# Editing a nanobody against thioredoxin 1 from Desulfocapsaceae

The target was thioredoxin 1 from Desulfocapsaceae, a member of a family of small redox proteins. Its binding site combined helical surfaces, both polar and hydrophobic, with a largely charged strand and adjoining loops. All structures and outcomes described here were computed by a model, and none was measured experimentally.

Target sequence: MEEKITLLNRESFGEFVKNNDCLVAFFKSKCPNCKVLLKVMEKCKAGRPEIAMACISSEDEEAVARMLAIGRVPTVLVYKGGEEKTRKSGVMKPAELEDLYLRA

Starting nanobody sequence: QVQLQESGGGLVQAGGSLRLSCAASGNISTIRVRGWYRQAPGKEREFVASINRGGRIFYADSVKGRFTISRDNAKNTVYLQMNSLKPEDTAVYYCAVLAYLSPRSGYLIVYWGQGTQVTVSS

Folding the sequences together gives this model.
């Protein structure tokens, strides 16, 4: 059972969200809250391994982040059926992240 | 493989309104996000508003409450209704789309329109 969060780039982001119902977090390298959210995602993934989860650097992939109106990091997006259903910026508890995904 | 044609810019007095249009042609089924951006002289291009394929809408804080993005899927056209215009809104406004390179590709690319000038006089 894989518990890791997949790291995406511009070549893999589109394919990932096209083919998976998923959580995708935008992050930056010098971002303490991004590290907190990633640990929350790892905890959520351990309890719900069926949820595909990934992250992507907003600073390395500025064009994608800009077109998706990513203004703050961390920001997590929920994709279902290849379309973004909802998003939330900032840190949250594992139960809140799970609810964000399940209710979308 | 997506072409964009903007229209609707012009000169308007402060407090006035304009409506921009952006028609898309070509591989329109590949489009995931449609948006508006603007660039004032000497400044970087900035996000204004977007609508994704599922209908979620986002606005820059500077335009919330004054600008409305909408779409007409039958005409493959996105609109930006700009009300209560201020001199600070003066810029070239660009339509842009985020789209897959082709229906089978997972590679995303950005297509830009030519831009339309909006000038708000005081």
């Amino acid at each position: 059972m894989e518990e890791k969060i997949t790291l995406l780039n511009r070549e893999s982001f589109g394919e990932f969200v096209k083919n998976n119902d998923c959580l995708v977090a935008f992050f930056k390298s010098k971002c303490p809250n991004c590290k907190v959210l990633l640990k929350v995602m790892e905890k959520c993934k351990a309890g719900r391994p069926e949820i595909a989860m990934a992250c992507i650097s907003s600073e390395d992939e500025e064009a994608v982040a800009r077109m998706l109106a990513i203004g703050r990091v961390p920001t997590v997006l929920v994709y279902k059926g290849g379309e973004e259903k909802t998003r939330k910026s900032g840190v949250m508890k594992p139960a809140e992240l799970e609810d964000l995904y399940l209710r979308a | 493989q997506v072409q964009l044609q903007e229209s609707g810019g012009g000169l308007v007095q402060a407090g006035g309104s304009l409506r921009l249009s952006c028609a898309a042609s070509g591989n329109i089924s590949t489009i995931r996000v449609r948006g508006w951006y603007r660039q004032a002289p000497g400044k970087e291009r900035e996000f204004v508003a977007s609508i994704n394929r599922g209908g979620r809408i986002f606005y820059a804080d500077s335009v919330k409450g004054r600008f409305t993005i909408s779409r007409d899927n039958a005409k493959n056209t996105v609109y930006l209704q700009m009300n209560s215009l201020k001199p600070e809104d003066t810029a070239v406004y660009y339509c842009a789309v985020l789209a897959y390179l082709s229906p089978r590709s997972g590679y995303l690319i950005v297509y830009w329109g030519q831009g339309t000038q909006v000038t708000v006089s005081s």

Residues are numbered sequentially along each chain, without an antibody numbering scheme. The binder's CDR3 lay along the target's R10 to K18 and reached M67 and L68. Its framework residues Y37 and F47 met the target's R66 to A69, while CDR1 and CDR2 faced the strand from E83 to R87. Each candidate was made from, and compared with, the reference, meaning the best design so far.

## G106H

G106H, in CDR3, seemed to diminish predicted affinity. The glycine had only grazed the target's E11, G14 and E15, whereas histidine packed against E15, and the binder's Y107 gained a hydrogen bond to the target's R10. These gains did not explain the decline, although the loop may have preferred glycine's flexibility.

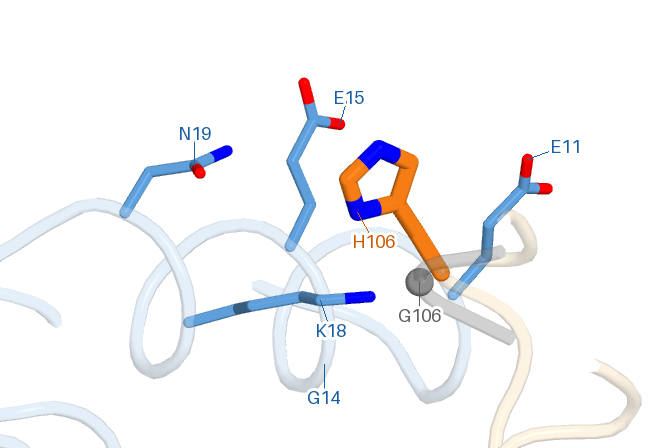
G106H beside the target's E11, G14, E15 and K18, with the old side chain in gray, the new one in orange and target residues in blue. Only one of the repeated predictions is pictured each time, with dashes for its possible hydrogen bonds; the text follows the consensus of the predictions, so the two can differ.

## L108R

With L108R in place, the binder fell far short of the reference in the predictions. This CDR3 leucine had rested on the target's F13, and with arginine the model could not place the binder reliably. A long, charged side chain probably suited this hydrophobic spot poorly, particularly with the target's R10 nearby.

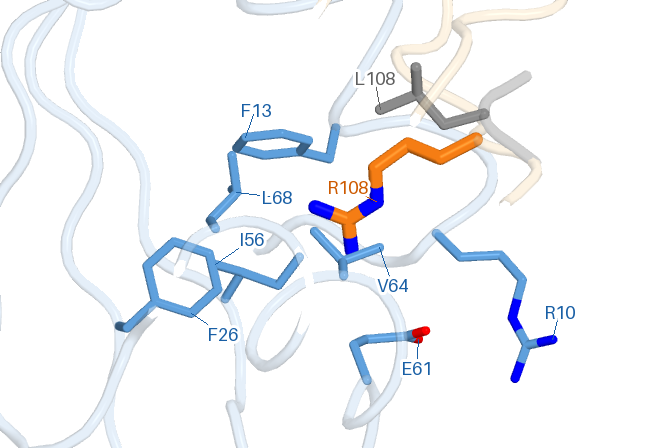
L108R laid onto the earlier design's pose, near the target's R10, F13, V64 and L68.

## T30I, L101R and Y107L

Under T30I, L101R and Y107L, predicted affinity held roughly steady, and the edits were not kept. Position 30 in CDR1 and position 101 in CDR3 had no lasting target contact before or after. Y107 had packed against the target's R10 and E11, but leucine reached only E11, and the binder's Y37 lost its packing against the target's R66. Those losses were either cheap or offset.

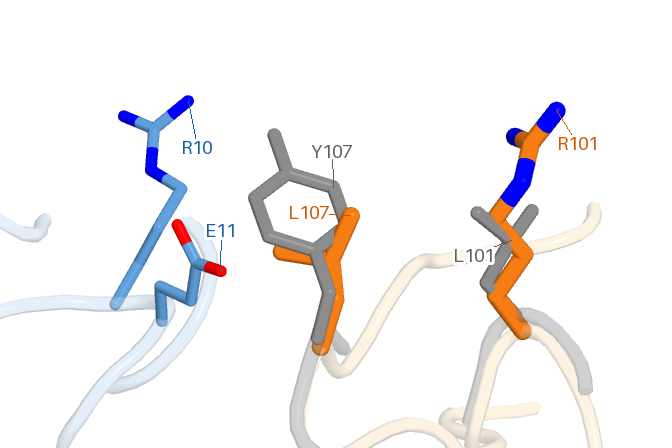
Y107L and L101R, with the target's R10 and E11.

## R56D, F58Q and L98M

R56D, F58Q and L98M together sharply reduced predicted binding. In CDR2, R56 had formed a salt bridge with the target's E84, hydrogen-bonded to the K85 backbone and touched T86, while F58 lay against A69 and R87. In CDR3, L98 had covered the target's M67 and L68. No dependable pose remained. Aspartate near E84 may have been repelled, but no edit could be singled out.

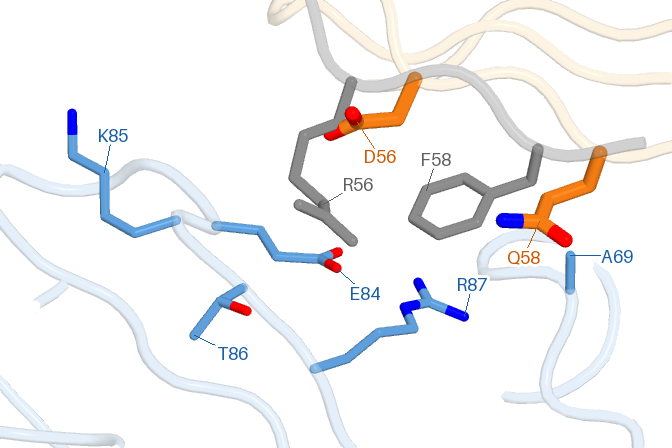
R56D and F58Q, with the target's A69 and E84 to R87.

## R56E, F58Q and G106H

The candidate carrying R56E, F58Q and G106H was predicted to be weaker. E56 only packed against the target's K85, giving up the salt bridge, while Q58 still reached A69 and R87, and H106 lay against G14, E15 and K18. The binder's N52 gained a hydrogen bond to the target's E84 backbone, but its Y100 and S105 lost their hold on K18. Because G106H had been unfavorable alone, the CDR2 edits were not necessarily responsible.

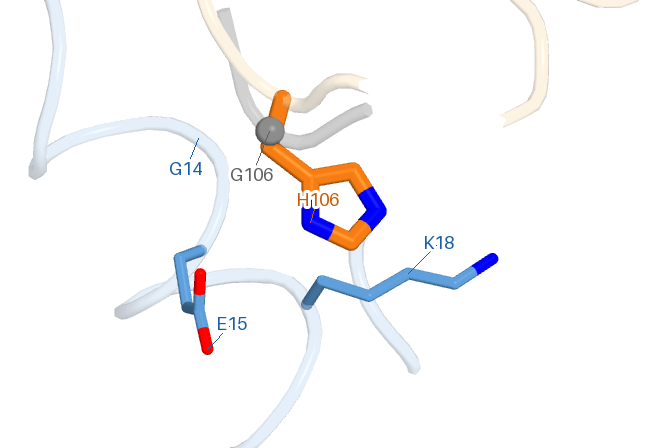
G106H, with the target's G14, E15 and K18.

## R56P

Once R56P was introduced, the binder was predicted to bind more tightly, and this candidate became the reference. Proline gave up the arginine's salt bridge and hydrogen bond, merely brushing the target's E84 and K85. However, the binder's N52 now hydrogen-bonded to E84, and its L108 gained packing against the target's R10. The salt bridge was evidently dispensable, perhaps because exposed ion pairs compete with water and the arginine also sat near the positively charged K85 and R87.

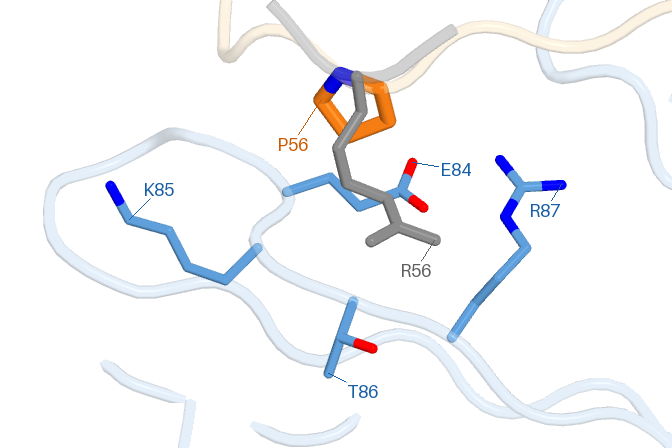
R56P beside the target's E84 to R87.

## G54D, L98F and L108G

G54D, L98F and L108G seemed to diminish predicted affinity greatly, and no reliable pose was found. In the reference, G54 of CDR2 skimmed the target's E83 and L98 covered M67 and L68. L108 packed against the target's R10, F13 and V64, with a backbone hydrogen bond to R10. Each edit carried a plausible cost: an acid beside an acid, a bulkier ring at a packed site, and the removal of a hydrophobic side chain.

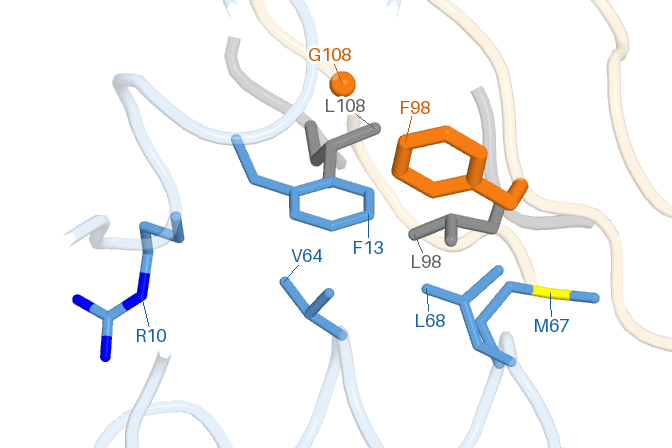
L98F and L108G, with the target's R10, F13, V64, M67 and L68.

## Y107V

With Y107V in place, the binder was predicted to underperform the reference by a wide margin. Tyrosine had lain against the target's R10 and E11, whereas valine kept no stable contact and was probably too short. The rest of CDR3 also rearranged: L108 lost its packing and backbone bond to the target's R10, and G106 switched its backbone bond from G14 to E15. The binder's Y100 and P103 gained hydrogen bonds involving the target's G14 and K18, respectively.

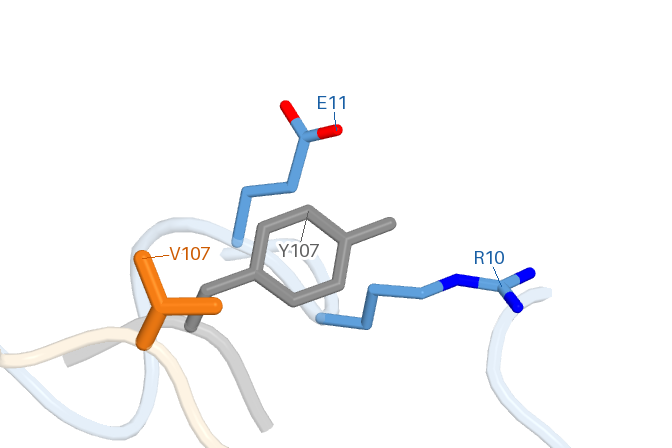
Y107V, with the target's R10 and E11.

## R32F, G54A and L98S

Under R32F, G54A and L98S, predicted affinity dropped steeply, and the binder's placement became uncertain. Phenylalanine could not reproduce the salt bridge from R32 in CDR1 to the target's E83, and alanine added bulk where G54 had approached that same residue. Serine offered a small polar group where L98 had covered the target's M67 and L68. The cost could not be divided among these edits.

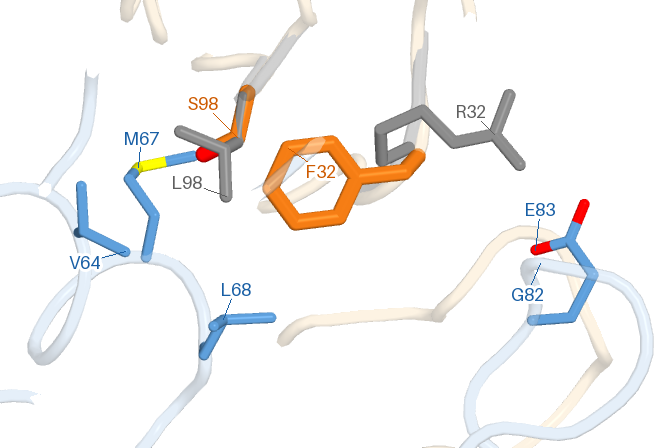
L98S and R32F laid onto the earlier design's pose, with the target's V64, M67, L68 and E83.

## S50G, Y100K and Y107E

The effect of S50G, Y100K and Y107E was to reduce predicted binding severely, leaving no trustworthy pose. S50 in CDR2 had only lightly touched the target's M67 and A69. Y100 had packed against the target's G14 and K18, and Y107 against R10 and E11. Replacing these rings put lysine near K18 and glutamate near E11, so lost packing and like-charge repulsion may both have contributed.

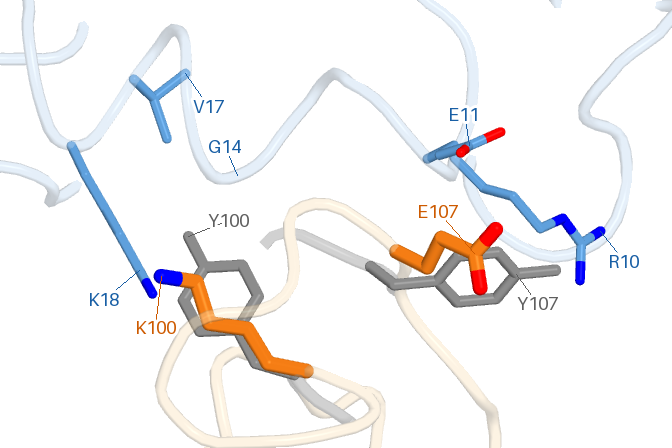
Y107E and Y100K laid onto the earlier design's pose, with the target's R10, E11, G14, V17 and K18.

## N52Q

The predicted verdict on N52Q was that it mattered little, and the reference stood. The longer CDR2 amide kept the hydrogen bond to the target's E84 and added packing against it. Meanwhile, the binder's R53 lost its salt bridge and packing with the target's E83, so the gain and loss may have cancelled.

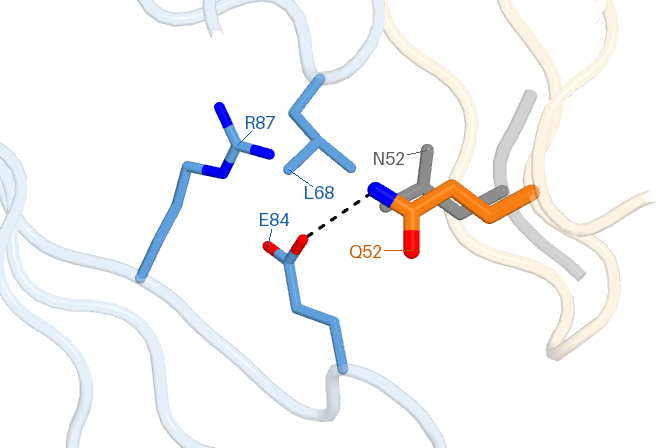
N52Q, with the target's L68, E84 and R87.

## Y107L

Once Y107L was made on its own, the binder was predicted to bind more loosely. Leucine retained the target's E11 but lost R10, and CDR3 rearranged as it had with valine. The same edit had been part of a neutral combination in the starting design, so its cost apparently depended on the accompanying edits or on the residue at position 56.

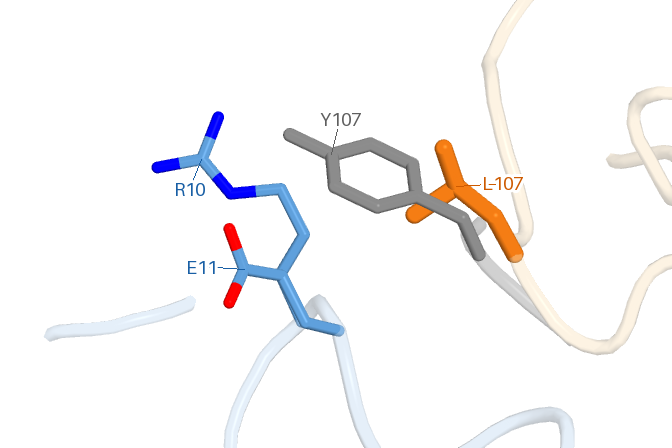
Y107L, with the target's R10 and E11.

## Y107I

Y107I seemed to lower predicted affinity. Isoleucine held neither of the tyrosine's partners, the target's R10 and E11, and the same CDR3 rearrangement followed. In this reference, tyrosine's long, flat ring apparently covered those side chains better than the aliphatic residues did. The contacts did not explain why isoleucine cost less than valine.

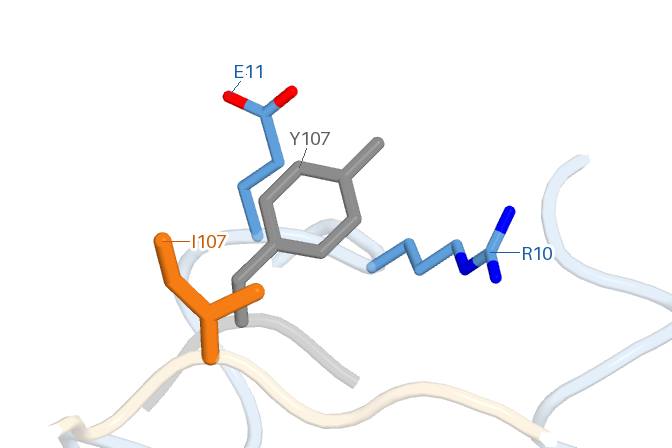
Y107I, with the target's R10 and E11.

## F58Y, L108M and V110F

With F58Y, L108M and V110F in place, the binder ranked far below the reference in predicted binding. Y58 kept the target's A69 and R87, reached E84, and hydrogen-bonded to E84 and R87. F110 in CDR3 touched the target's M67, as valine had. M108 lay against the target's F13 and G14, giving up R10 and V64, and CDR3's hydrogen bonds shifted as before. The new polar contacts did not compensate, possibly because the hydrophobic side chains fitted less well.

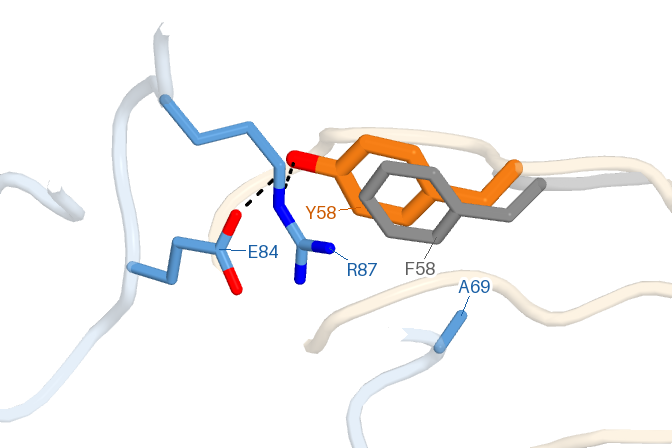
F58Y, with the target's A69, E84 and R87.

## F58N, Y100F and P103R

Under F58N, Y100F and P103R, predicted affinity fell heavily, and the model settled on no clear pose. Asparagine removed the ring lying against the target's A69 and R87, and phenylalanine removed the hydroxyl of Y100, which had packed against G14 and K18. Arginine introduced a positive charge where P103 of CDR3 had grazed the target's K18. Any of these could have contributed.

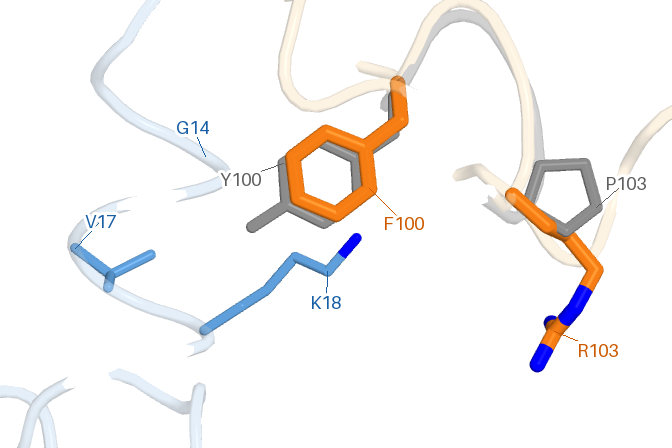
Y100F and P103R, with the target's G14, V17 and K18.

## I28V, N52Q and P56L

Together, I28V, N52Q and P56L boosted predicted binding, and all three were carried into the new reference. Position 28 in CDR1 remained without a stable target contact. Q52 again hydrogen-bonded to and packed against the target's E84, this time without costing the binder's R53 its salt bridge. L56 packed against the target's E84 and K85, which proline had only brushed.

Since N52Q alone had been neutral, leucine's added packing was a plausible source of the gain, although it was never isolated. CDR3 also rearranged as it had with the Y107 edits, suggesting that this shift alone had not caused their decline.

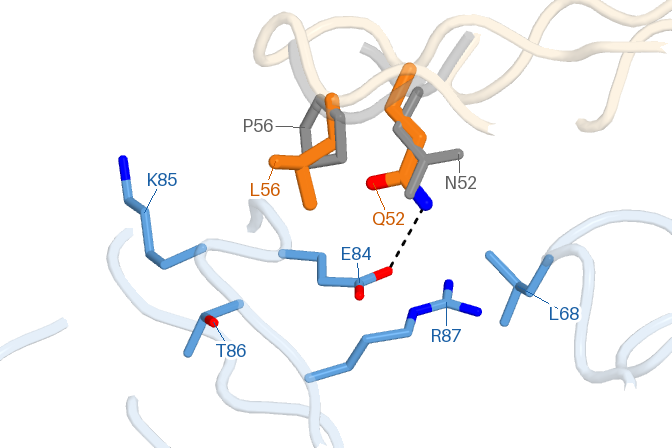
N52Q and P56L, with the target's L68 and E84 to R87.

## V110L

The V110L candidate was judged detrimental to predicted binding. Leucine touched the target's M67 as valine had, and the binder's V33 and Y37 gained, respectively, packing and a backbone hydrogen bond with M67. However, the binder's L98 lost contact with the target's L68. The larger side chain may have disturbed an already close fit.

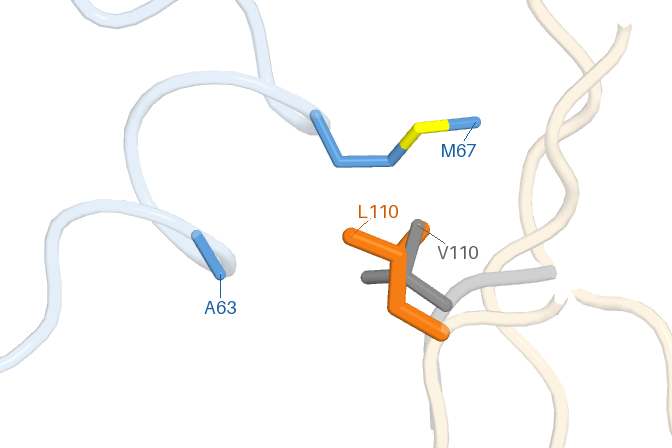
V110L, with the target's A63 and M67.

## P103E

Once P103E was introduced, the binder was predicted to bind much as before, and the edit was not kept. Glutamate preserved the hydrogen bond from the binder's backbone to the target's K18 but formed no salt bridge, while the binder's Y37 lost its bond to the target's R66 backbone. A contact made through the backbone probably depended little on the side chain.

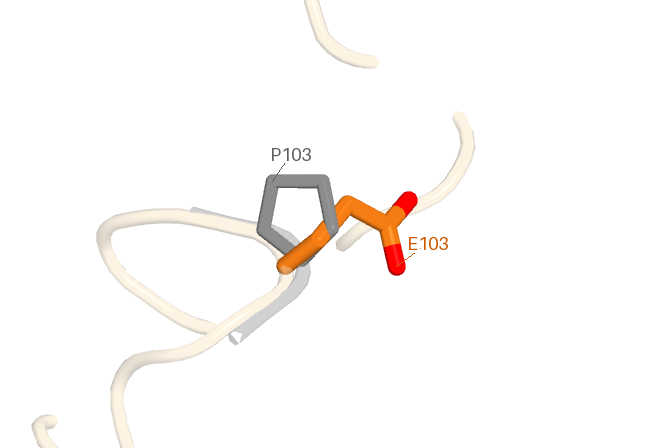
P103E, with no target residue close enough to be drawn.

## The final design and what the target favored

The best design differed from the start by I28V, N52Q and R56L, the last reached by way of proline. It was predicted to bind far better than the starting nanobody, with a confidently modelled interface.

Final nanobody sequence: QVQLQESGGGLVQAGGSLRLSCAASGNVSTIRVRGWYRQAPGKEREFVASIQRGGLIFYADSVKGRFTISRDNAKNTVYLQMNSLKPEDTAVYYCAVLAYLSPRSGYLIVYWGQGTQVTVSS

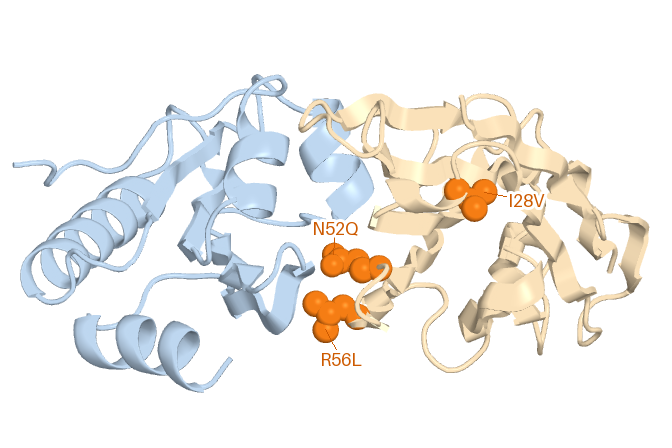
The final complex, with the target in pale blue, the binder in pale orange and side chains differing from the start as orange spheres.

The predictions favored closely fitting aliphatic side chains over the target's hydrophobic patch: the binder's L108 on F13, L98 on M67 and L68, and A96 and V110 on M67. They also favored tyrosine at binder position 107, beside the target's E11, and glycine at 106, whose backbone bonded to E15. The binder's Y37, F47, F58 and Y100 supplied further aromatic packing, although none was edited alone.

Along the target's strand, the best design paired the binder's R32 and R53 with E83, placed an amide at 52 against E84, and used a nonpolar residue at 56 beside E84 and K85. The predictions argued against arginine at 108, histidine at 106, aliphatic replacements at 107 and enlargement at 110. Acids at 56 and replacements at 98 appeared only in unfavorable combinations, so the evidence against them was weaker. Overall, side chains that fitted the surface were favored, and additional hydrogen bonds or salt bridges did not reliably improve predicted binding.